Target, a bacterial cytoplasmic protein or one domain of it: MINHFEEAHRFSRFNRKSLESDSTCGCFYCIEIYHPEKIDDWADEDENTAICPYCGIDSVIGESSGYPITKEFLKSMHEVWF

Starting binder, a nanobody of 121 residues: QVQLVESGGGLVQAGDSLRLSCAASGLTFSSYWMGWFRQAPGREREFVASIRPSGDKTYGTDSVKGRFAISRDNAKNTMYLQMNSLKPEDTAVYYCAAATRKYGDLRYIYWGQGTQVTVSS

Computed backbone of the complex, before any changes:
């Protein structure tokens, strides 16, 4: 059974366009929450996947994912994925 | 066997500098994202700095920006952390780590044993 924390991960890939319209995003590695304007680097050849500006891990999800961008949710994702 | 071995730690005074090294073996070093982490007694391990495989971009937390500089020499399979203007709160065991993609994610999967840095006031 796929739970919400596992399913949310797909929103951490190729998320540049959706993040451009978000006002809140968070990193599920280091648990920082911030405005997407803080993102200054993008992974992959096509530069479409956000890299967290605080930890350098491509583990950022935005509010447009439909999941809550809270420390509790991000910490639960961390435990599943890290 | 992948091995990451940190060196260069020690006891220093506030305001001093130290240069940490991380010697890597058993991997294609130039293809790995490398990072430094630290853990003070009674605290969780925290991210310090990282550097892309090519060495052309670095990352670091606000608490160390301007004081610490990460670099790498891919010909020597070695990563460095230059630590300037050291403060007592920088006291920790410092770990080097290597990240690779697994199932599409960039993850730190290889870790060194750590080197102790102690900054006295």
């Amino acid at each position: 059974m796929i739970n919400h924390f596992e399913e949310a991960h797909r929103f951490s890939r190729f998320n540049r366009k959706s993040l451009e319209s978000d006002s809140t995003c968070g990193c599920f590695y280091c648990i920082e929450i911030y405005h997407p304007e803080k993102i200054d680097d993008w992974a992959d050849e096509d530069e479409n996947t956000a890299i967290c500006p605080y930890c350098g891990i491509d583990s950022v999800i935005g509010e447009s994912s439909g999941y809550p961008i809270t420390k509790e949710f991000l910490k639960s994702m961390h435990e599943v994925w890290f | 066997q992948v091995q990451l071995v940190e060196s260069g730690g020690g006891l220093v005074q506030a305001g001093d500098s130290l240069r940490l090294s991380c010697a890597a073996s058993g991997l294609t070093f130039s293809s790995y994202w490398m990072g430094w982490f630290r853990q003070a007694p009674g605290r969780e391990r925290e991210f310090v700095a990282s550097i892309r495989p090519s060495g052309d971009k670095t990352y670091g937390t606000d608490s160390v920006k301007g004081r610490f500089a990460i670099s790498r020499d891919n010909a020597k399979n070695t990563m460095y952390l230059q630590m300037n203007s050291l403060k007592p709160e920088d006291t920790a065991v410092y770990y080097c780590a290597a990240a690779t993609r697994k199932y599409g994610d960039l993850r730190y999967i290889y870790w060194g044993q750590g080197t102790q840095v102690t900054v006295s006031s």

The target site includes a loop stretch from Cys52 to Asp58, further loop residues such as Tyr29, Asp41 and Phe82, and helical residues such as His9, Lys75 and Trp81. Both chains are numbered sequentially, with no antibody scheme. Every structure and every effect on binding is a computational call, not a measurement.

Swaps are made in the binder, on the best design so far, called the incumbent. The first incumbent is the starting nanobody, which has no reliable modelled placement on the target.

## Design 1

Problem: Imagine changing only Arg101→Phe, in the binding loop CDR3, where no contacts can yet be assigned. How does predicted affinity compare?

Solution: It is lower. The binder still finds no settled position, so contacts cannot explain the drop.

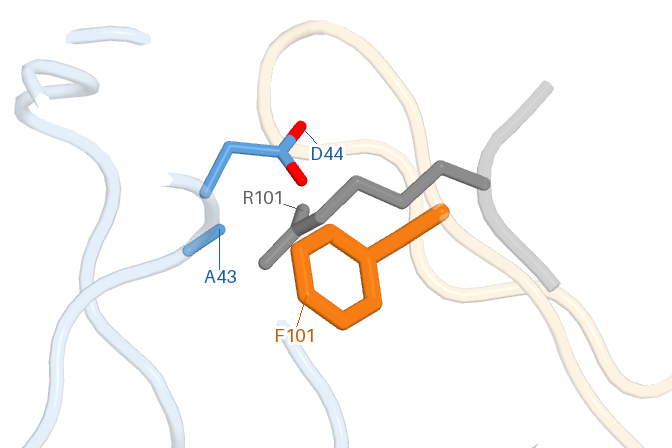
Arg101→Phe near target Ala43 and Asp44, with the old binder overlaid on the new pose (old side chain gray, new orange, target blue). These views use one predicted model apiece and draw its polar contacts as dashes; a bond that most other predictions lack is treated as absent in the text.

## Design 2

Problem: Might Arg101→Tyr, at the same unplaced position, make a weaker binder?

Solution: Yes, it is predicted to be weaker, and its placement stays uncertain. Both aromatic swaps remove a positive charge, which may matter against this acidic target.

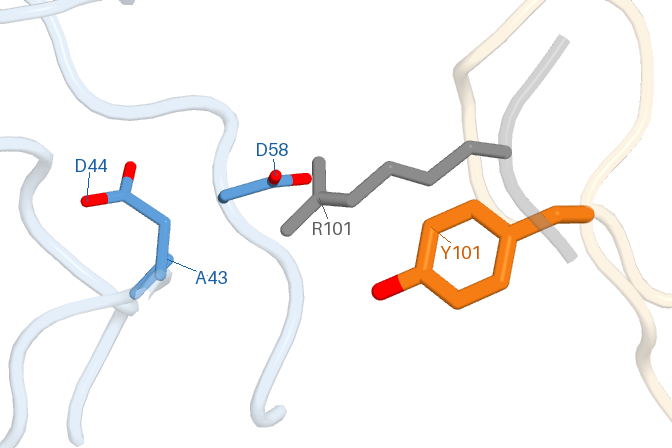
Arg101→Tyr with target Ala43, Asp44 and Asp58.

## Design 3

Problem: Trp33 in CDR1 and Asp105 and Tyr108 in CDR3 have no assignable contacts. Is Trp33→Phe + Asp105→Gly + Tyr108→Lys a gain-of-binding variant?

Solution: Yes, it gains predicted binding and becomes the incumbent. A defined pose emerges: Phe33 rests on target Ile57, Gly105 grazes target His9 and Arg13, and Lys108 makes no lasting contact. A smaller ring or a more positive charge could help, but no single swap can be credited.

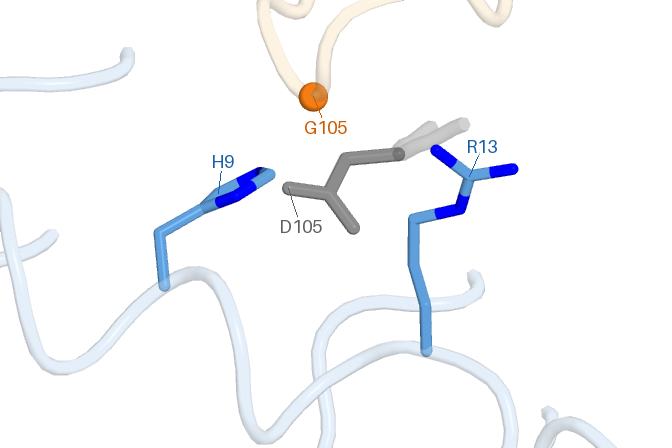
Asp105→Gly near target His9 and Arg13, with the old binder overlaid on the new pose.

## Design 4

Problem: Ser50 in CDR2 hydrogen-bonds to the backbone of target Cys55. Does Ser50→Pro reduce affinity?

Solution: Yes, predicted affinity falls and the pose becomes unreliable. Proline cannot donate a hydrogen bond and may also distort the binder's strand.

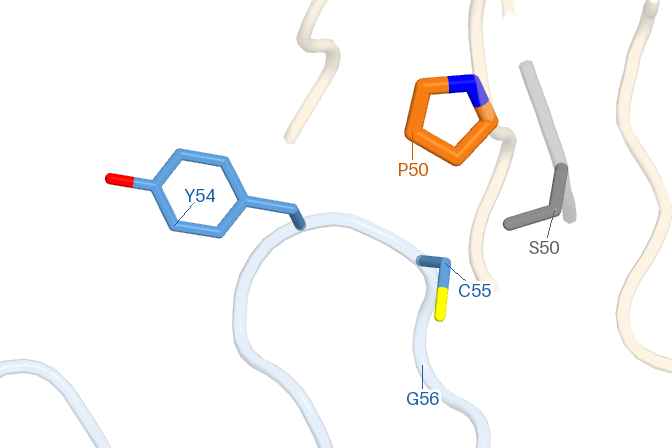
Ser50→Pro with target Tyr54, Cys55 and Gly56.

## Design 5

Problem: Suppose the serine bonded to target Cys55 is replaced through Ser50→Tyr. How does affinity compare?

Solution: Predicted affinity is far lower, with no dependable placement. Tyrosine keeps a hydroxyl, but on a long ring that probably cannot fit where serine does.

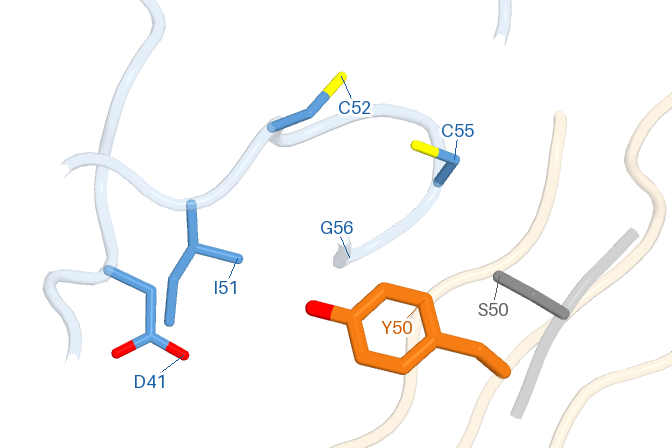
Ser50→Tyr with target Asp41, Cys52, Cys55 and Gly56.

## Design 6

Problem: Phe33 lies against target Ile57. Would Phe33→Gly weaken the binder?

Solution: Yes, modelled binding weakens and the pose is lost. Glycine likely leaves the greasy isoleucine without a partner.

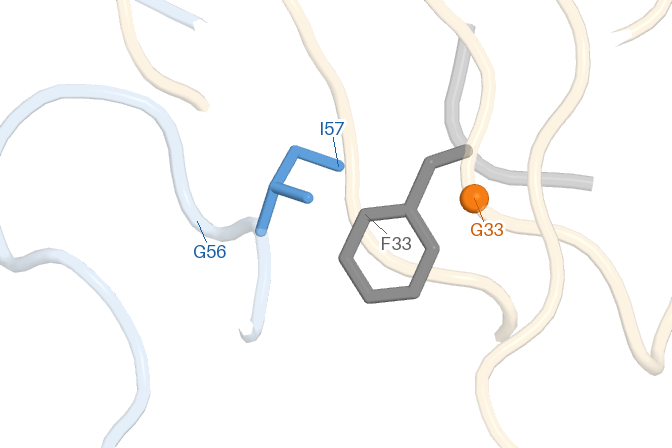
Phe33→Gly with target Gly56 and Ile57.

## Design 7

Problem: Does Ser50→Leu, again at the contact with target Cys55, count as a gain of binding?

Solution: No, it brings a large predicted loss and no trustworthy pose. Leucine adds bulk and cannot hydrogen-bond through its side chain, so this spot seems to need something compact and polar.

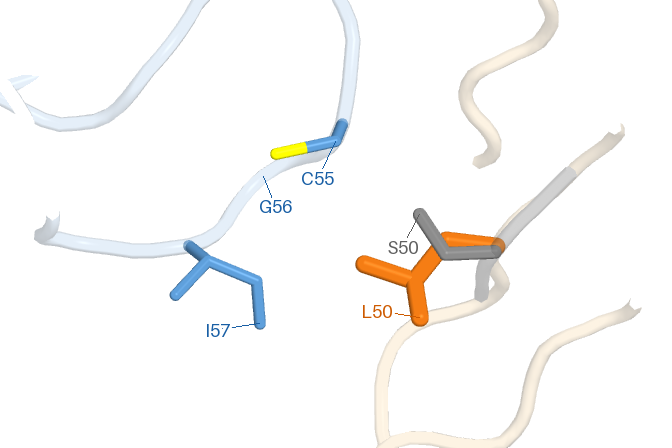
Ser50→Leu with target Cys55, Gly56 and Ile57.

## Design 8

Problem: Phe33 touches target Ile57, and Ser50 bonds to target Cys55. Arg107 in CDR3 leans on target Ile57 and Phe82 and forms a salt bridge with Asp58. Does Phe33→Val + Ser50→Leu + Arg107→Lys reduce affinity?

Solution: Yes, sharply in the prediction, and the binder loses its placement. Ser50→Leu alone does comparable damage, so little can be learned about the other two swaps.

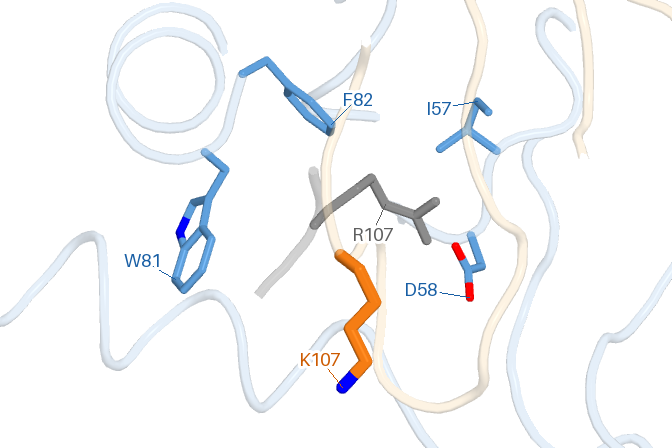
Arg107→Lys with target Ile57, Asp58, Trp81 and Phe82.

## Design 9

Problem: Ala99 in CDR3 makes no stable target contact. Picture a binder differing only by Ala99→Pro. How does its affinity compare?

Solution: Predicted affinity is higher, making this the incumbent. Pro99 sits against target Tyr29. Binder Phe47 now meets target Tyr54, while binder Gly60 and Arg107 gain backbone-to-backbone hydrogen bonds with Tyr54 and Trp81, respectively. Binder Phe37, Tyr59 and Arg101 let go of target His78, Pro53 and Asp58, in that order. Proline plausibly supplies a nonpolar face for the tyrosine while stiffening the base of CDR3.

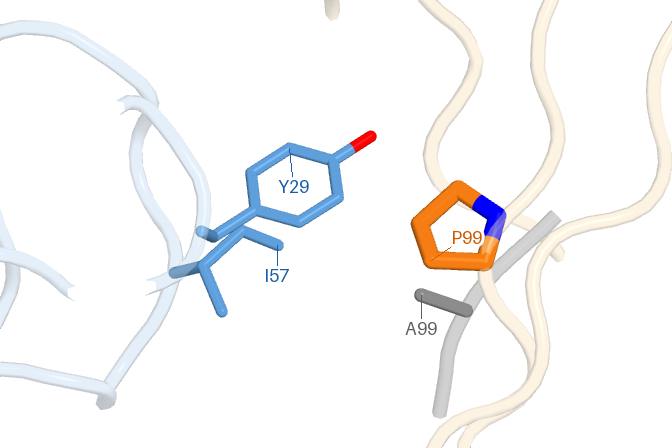
Ala99→Pro with target Tyr29 and Ile57.

## Design 10

Problem: Phe33 covers target Gly56 and Ile57, Ser50 bonds to target Cys55, and Arg52 in CDR2 forms a salt bridge with target Asp41. Might Phe33→Tyr + Ser50→Asn + Arg52→Ser weaken binding?

Solution: No, predicted binding is about equivalent, and the incumbent stays. Tyr33 keeps the Ile57 contact, Asn50 nestles against Cys55 and preserves the backbone bond, and Ser52 has no lasting partner. Asparagine seems small and polar enough for position 50, although gains and losses among the three swaps may cancel.

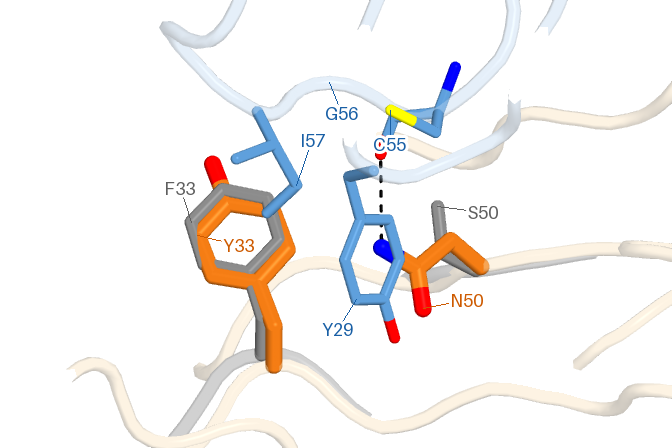
Phe33→Tyr + Ser50→Asn with target Tyr29, Cys55, Gly56 and Ile57.

## Design 11

Problem: Tyr59 in CDR2 lies across target Tyr54, Cys55 and Gly56. Is Tyr59→Val a gain-of-binding variant?

Solution: No, it loses a great deal of predicted binding, along with a reliable pose. Valine is probably too short to span this stretch as a flat ring does.

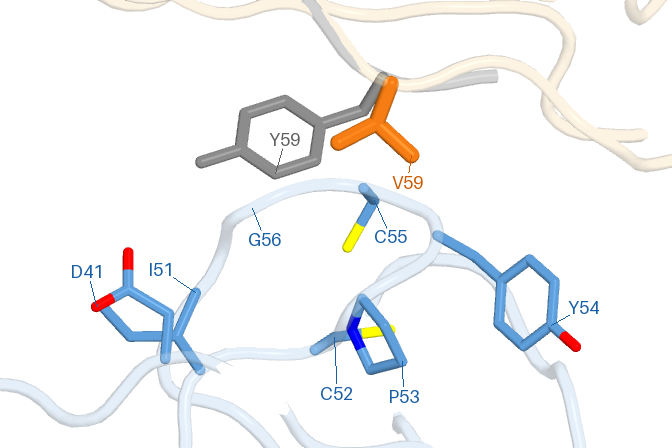
Tyr59→Val near target Tyr54, Cys55 and Gly56, with the variant overlaid on the earlier pose.

## Design 12

Problem: Does Tyr59→Trp, over the same three target residues, reduce affinity?

Solution: Yes, predicted affinity drops steeply and the placement becomes uncertain. Being aromatic is apparently not enough: with smaller and larger replacements both costly, tyrosine's particular shape or hydroxyl seems to matter.

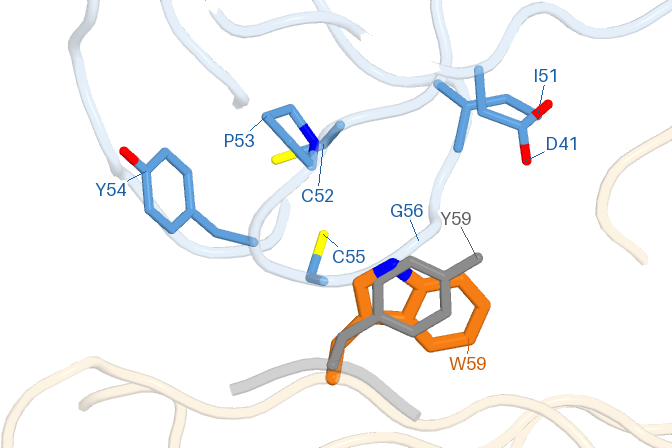
Tyr59→Trp with target Asp41 and the stretch from Ile51 to Gly56.

## Design 13

Problem: Imagine Phe33→Leu alone, replacing the ring on target Gly56 and Ile57. How does affinity compare?

Solution: Predicted affinity is comparable, so the incumbent remains. Leu33 touches both residues, suggesting that nonpolar bulk matters here more than aromaticity. Binder Phe37 regains target His78, while the Phe47 contact and the two backbone bonds gained in Design 9 disappear.

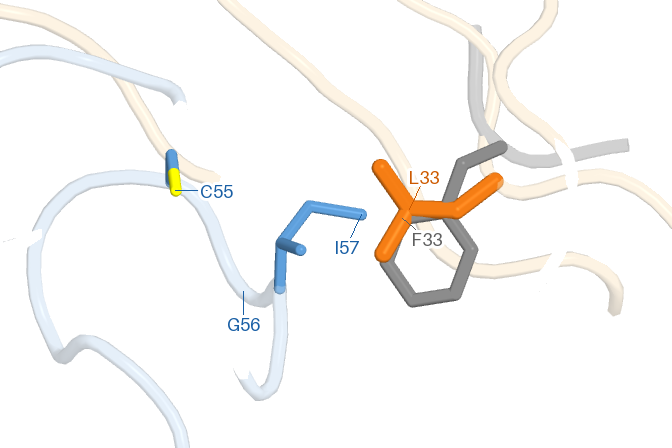
Phe33→Leu with target Cys55, Gly56 and Ile57.

## Design 14

Problem: Arg52 pairs with target Asp41. Would Arg52→His make a weaker binder?

Solution: Yes, a weaker one is predicted. His52, shorter and mostly uncharged, holds no steady contact. The missing salt bridge is a likely cause, though Design 10 loses it without net cost, perhaps because its other swaps compensate.

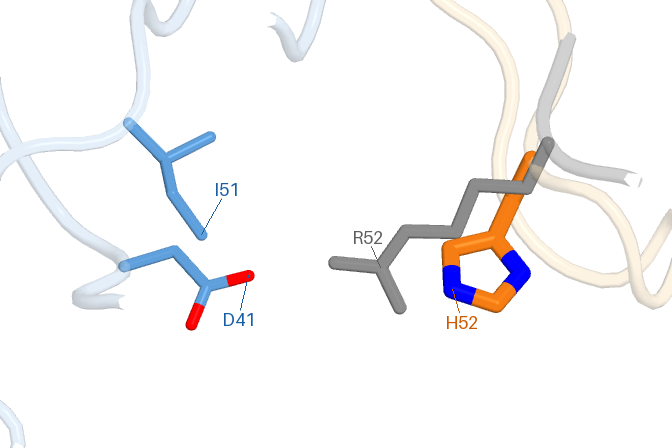
Arg52→His with target Asp41 and Ile51.

## Design 15

Problem: Leu106 in CDR3 rests against target Trp81. Should Leu106→Lys be considered a gain of binding?

Solution: Yes, binding is predicted to improve, and this becomes the incumbent. Lys106 still lies on Trp81, and binder Lys102 gains a salt bridge with target Asp58. Lysine's hydrocarbon stem can likely stand in for leucine, while its charge suits an acidic target.

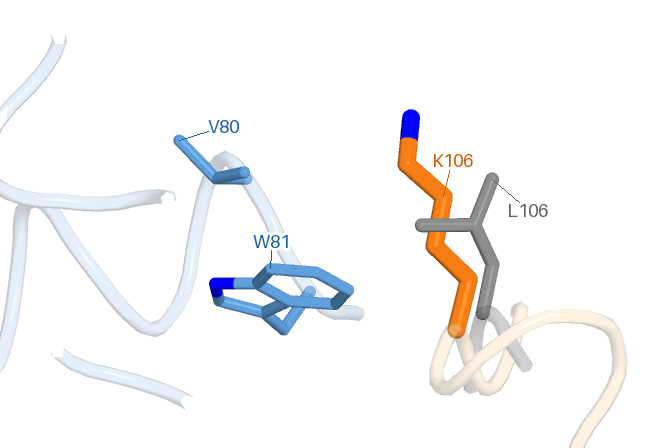
Leu106→Lys with target Val80 and Trp81.

## Design 16

Problem: Tyr103 in CDR3 has no persistent target contact. Does Tyr103→Ser reduce affinity?

Solution: Yes, computed affinity goes down. Ser103 has no steady partner either, so contacts do not explain the loss. The ring may help shape CDR3.

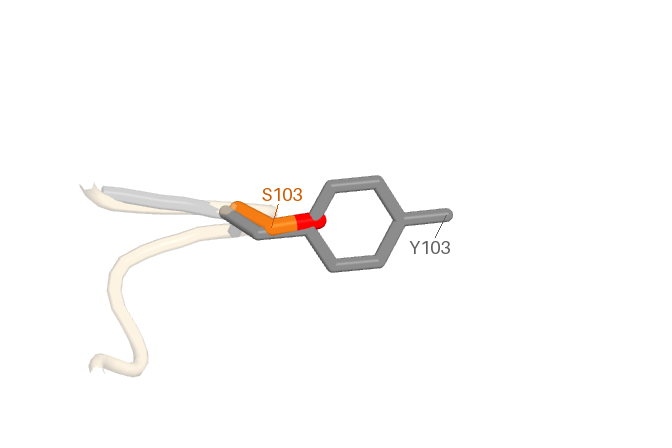
Tyr103→Ser, with no target residue close enough to draw.

## Design 17

Problem: The binder's Gly55, in CDR2, makes no lasting target contact. With only Gly55→Thr changed, how does affinity compare?

Solution: Predicted affinity is lower. Thr55 finds no partner, and the bridge from binder Lys102 to target Asp58 disappears. Glycine may permit a turn that branched threonine strains, subtly shifting the binder.

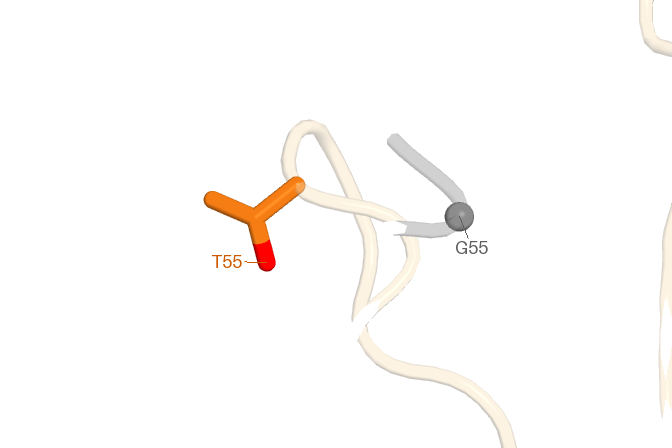
Gly55→Thr, with the old binder overlaid on the new pose and no target residue close enough to draw.

## Design 18

Problem: Phe33 covers target Gly56 and Ile57, Arg52 pairs with target Asp41, and Gly105 brushes target His9 and Trp81. Might Phe33→Ser + Arg52→Ile + Gly105→His weaken the binder?

Solution: Yes, it is predicted to be much weaker. Ser33 only skims Ile57, Ile52 has no stable contact, and His105 just grazes Trp81. Binder Gly60 and Lys102 also lose their links to target Tyr54 and Asp58. Reduced packing and lost charge pairs probably add up, but the blame cannot be divided.

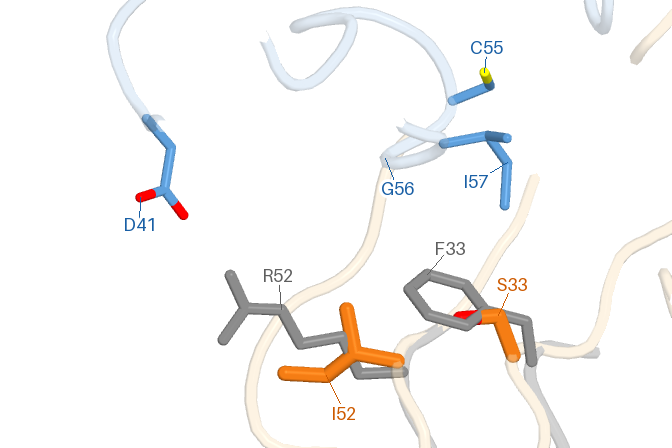
Phe33→Ser + Arg52→Ile with target Asp41, Cys55, Gly56 and Ile57.

## Design 19

Problem: Is Phe33→Asn, at the contact with target Gly56 and Ile57, a gain-of-binding variant?

Solution: No, the predicted loss is large. Asn33 touches Ile57 and hydrogen-bonds to the backbone of target Cys55. Binder Tyr59 picks up target Pro53, but binder Lys57 loses its salt bridge with target Asp41. Since similarly sized leucine is tolerated, polarity is the likely problem, and the added hydrogen bond does not make up for it.

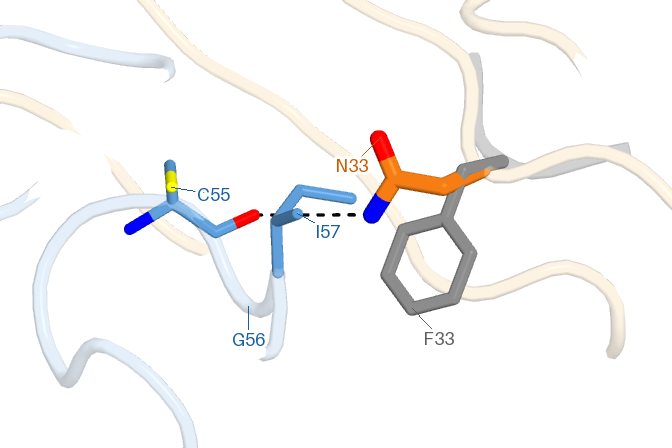
Phe33→Asn with target Cys55, Gly56 and Ile57.

## What the predictions favor

The best overall is Design 15, carrying Trp33→Phe + Ala99→Pro + Asp105→Gly + Leu106→Lys + Tyr108→Lys. It is predicted to bind far better than the start, with moderate confidence in the modelled interface.

Final sequence: QVQLVESGGGLVQAGDSLRLSCAASGLTFSSYFMGWFRQAPGREREFVASIRPSGDKTYGTDSVKGRFAISRDNAKNTMYLQMNSLKPEDTAVYYCAAPTRKYGGKRKIYWGQGTQVTVSS

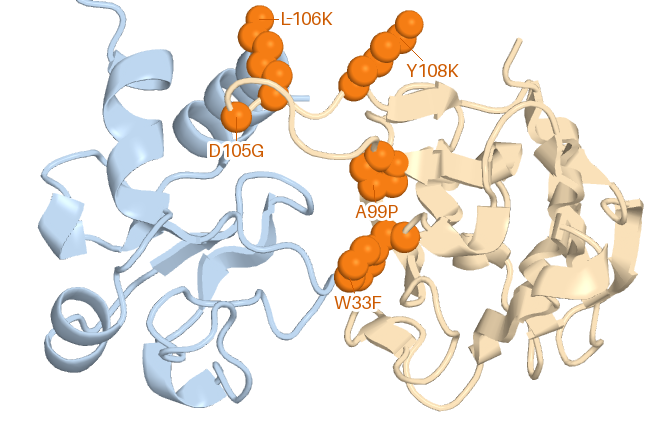
The final complex, with the target pale blue, the binder pale orange and side chains that differ from the start as orange spheres.

The predictions favor a close fit around the target's Tyr54 to Ile57 stretch. Binder position 33 needs a sizeable hydrophobic side chain against Ile57, with phenylalanine and leucine performing alike. Position 50 needs a small polar group that can bond to the Cys55 backbone: serine, or possibly asparagine. Position 59 favors tyrosine, supported by Phe47 and the backbone bond from Gly60.

The target's aromatic residues take nonpolar surfaces. Tyr29 meets binder Pro99, Phe37, Phe47 and Ile109, Trp81 meets Lys106, and Phe82 meets Arg107 and Ile109. Around them, opposite charges pair up: binder Arg52 and Lys57 with target Asp41, Lys102 with Asp58, and Glu44 with Lys75. Several of these contacts are modelled but never tested by a single swap.

The predictions argue against glycine or small polar residues at 33, proline or bulky hydrophobic residues at 50, valine or tryptophan at 59, and histidine at 52. They also favor keeping binder Gly55 and Tyr103, whose replacement costs predicted binding even though neither steadily touches the target.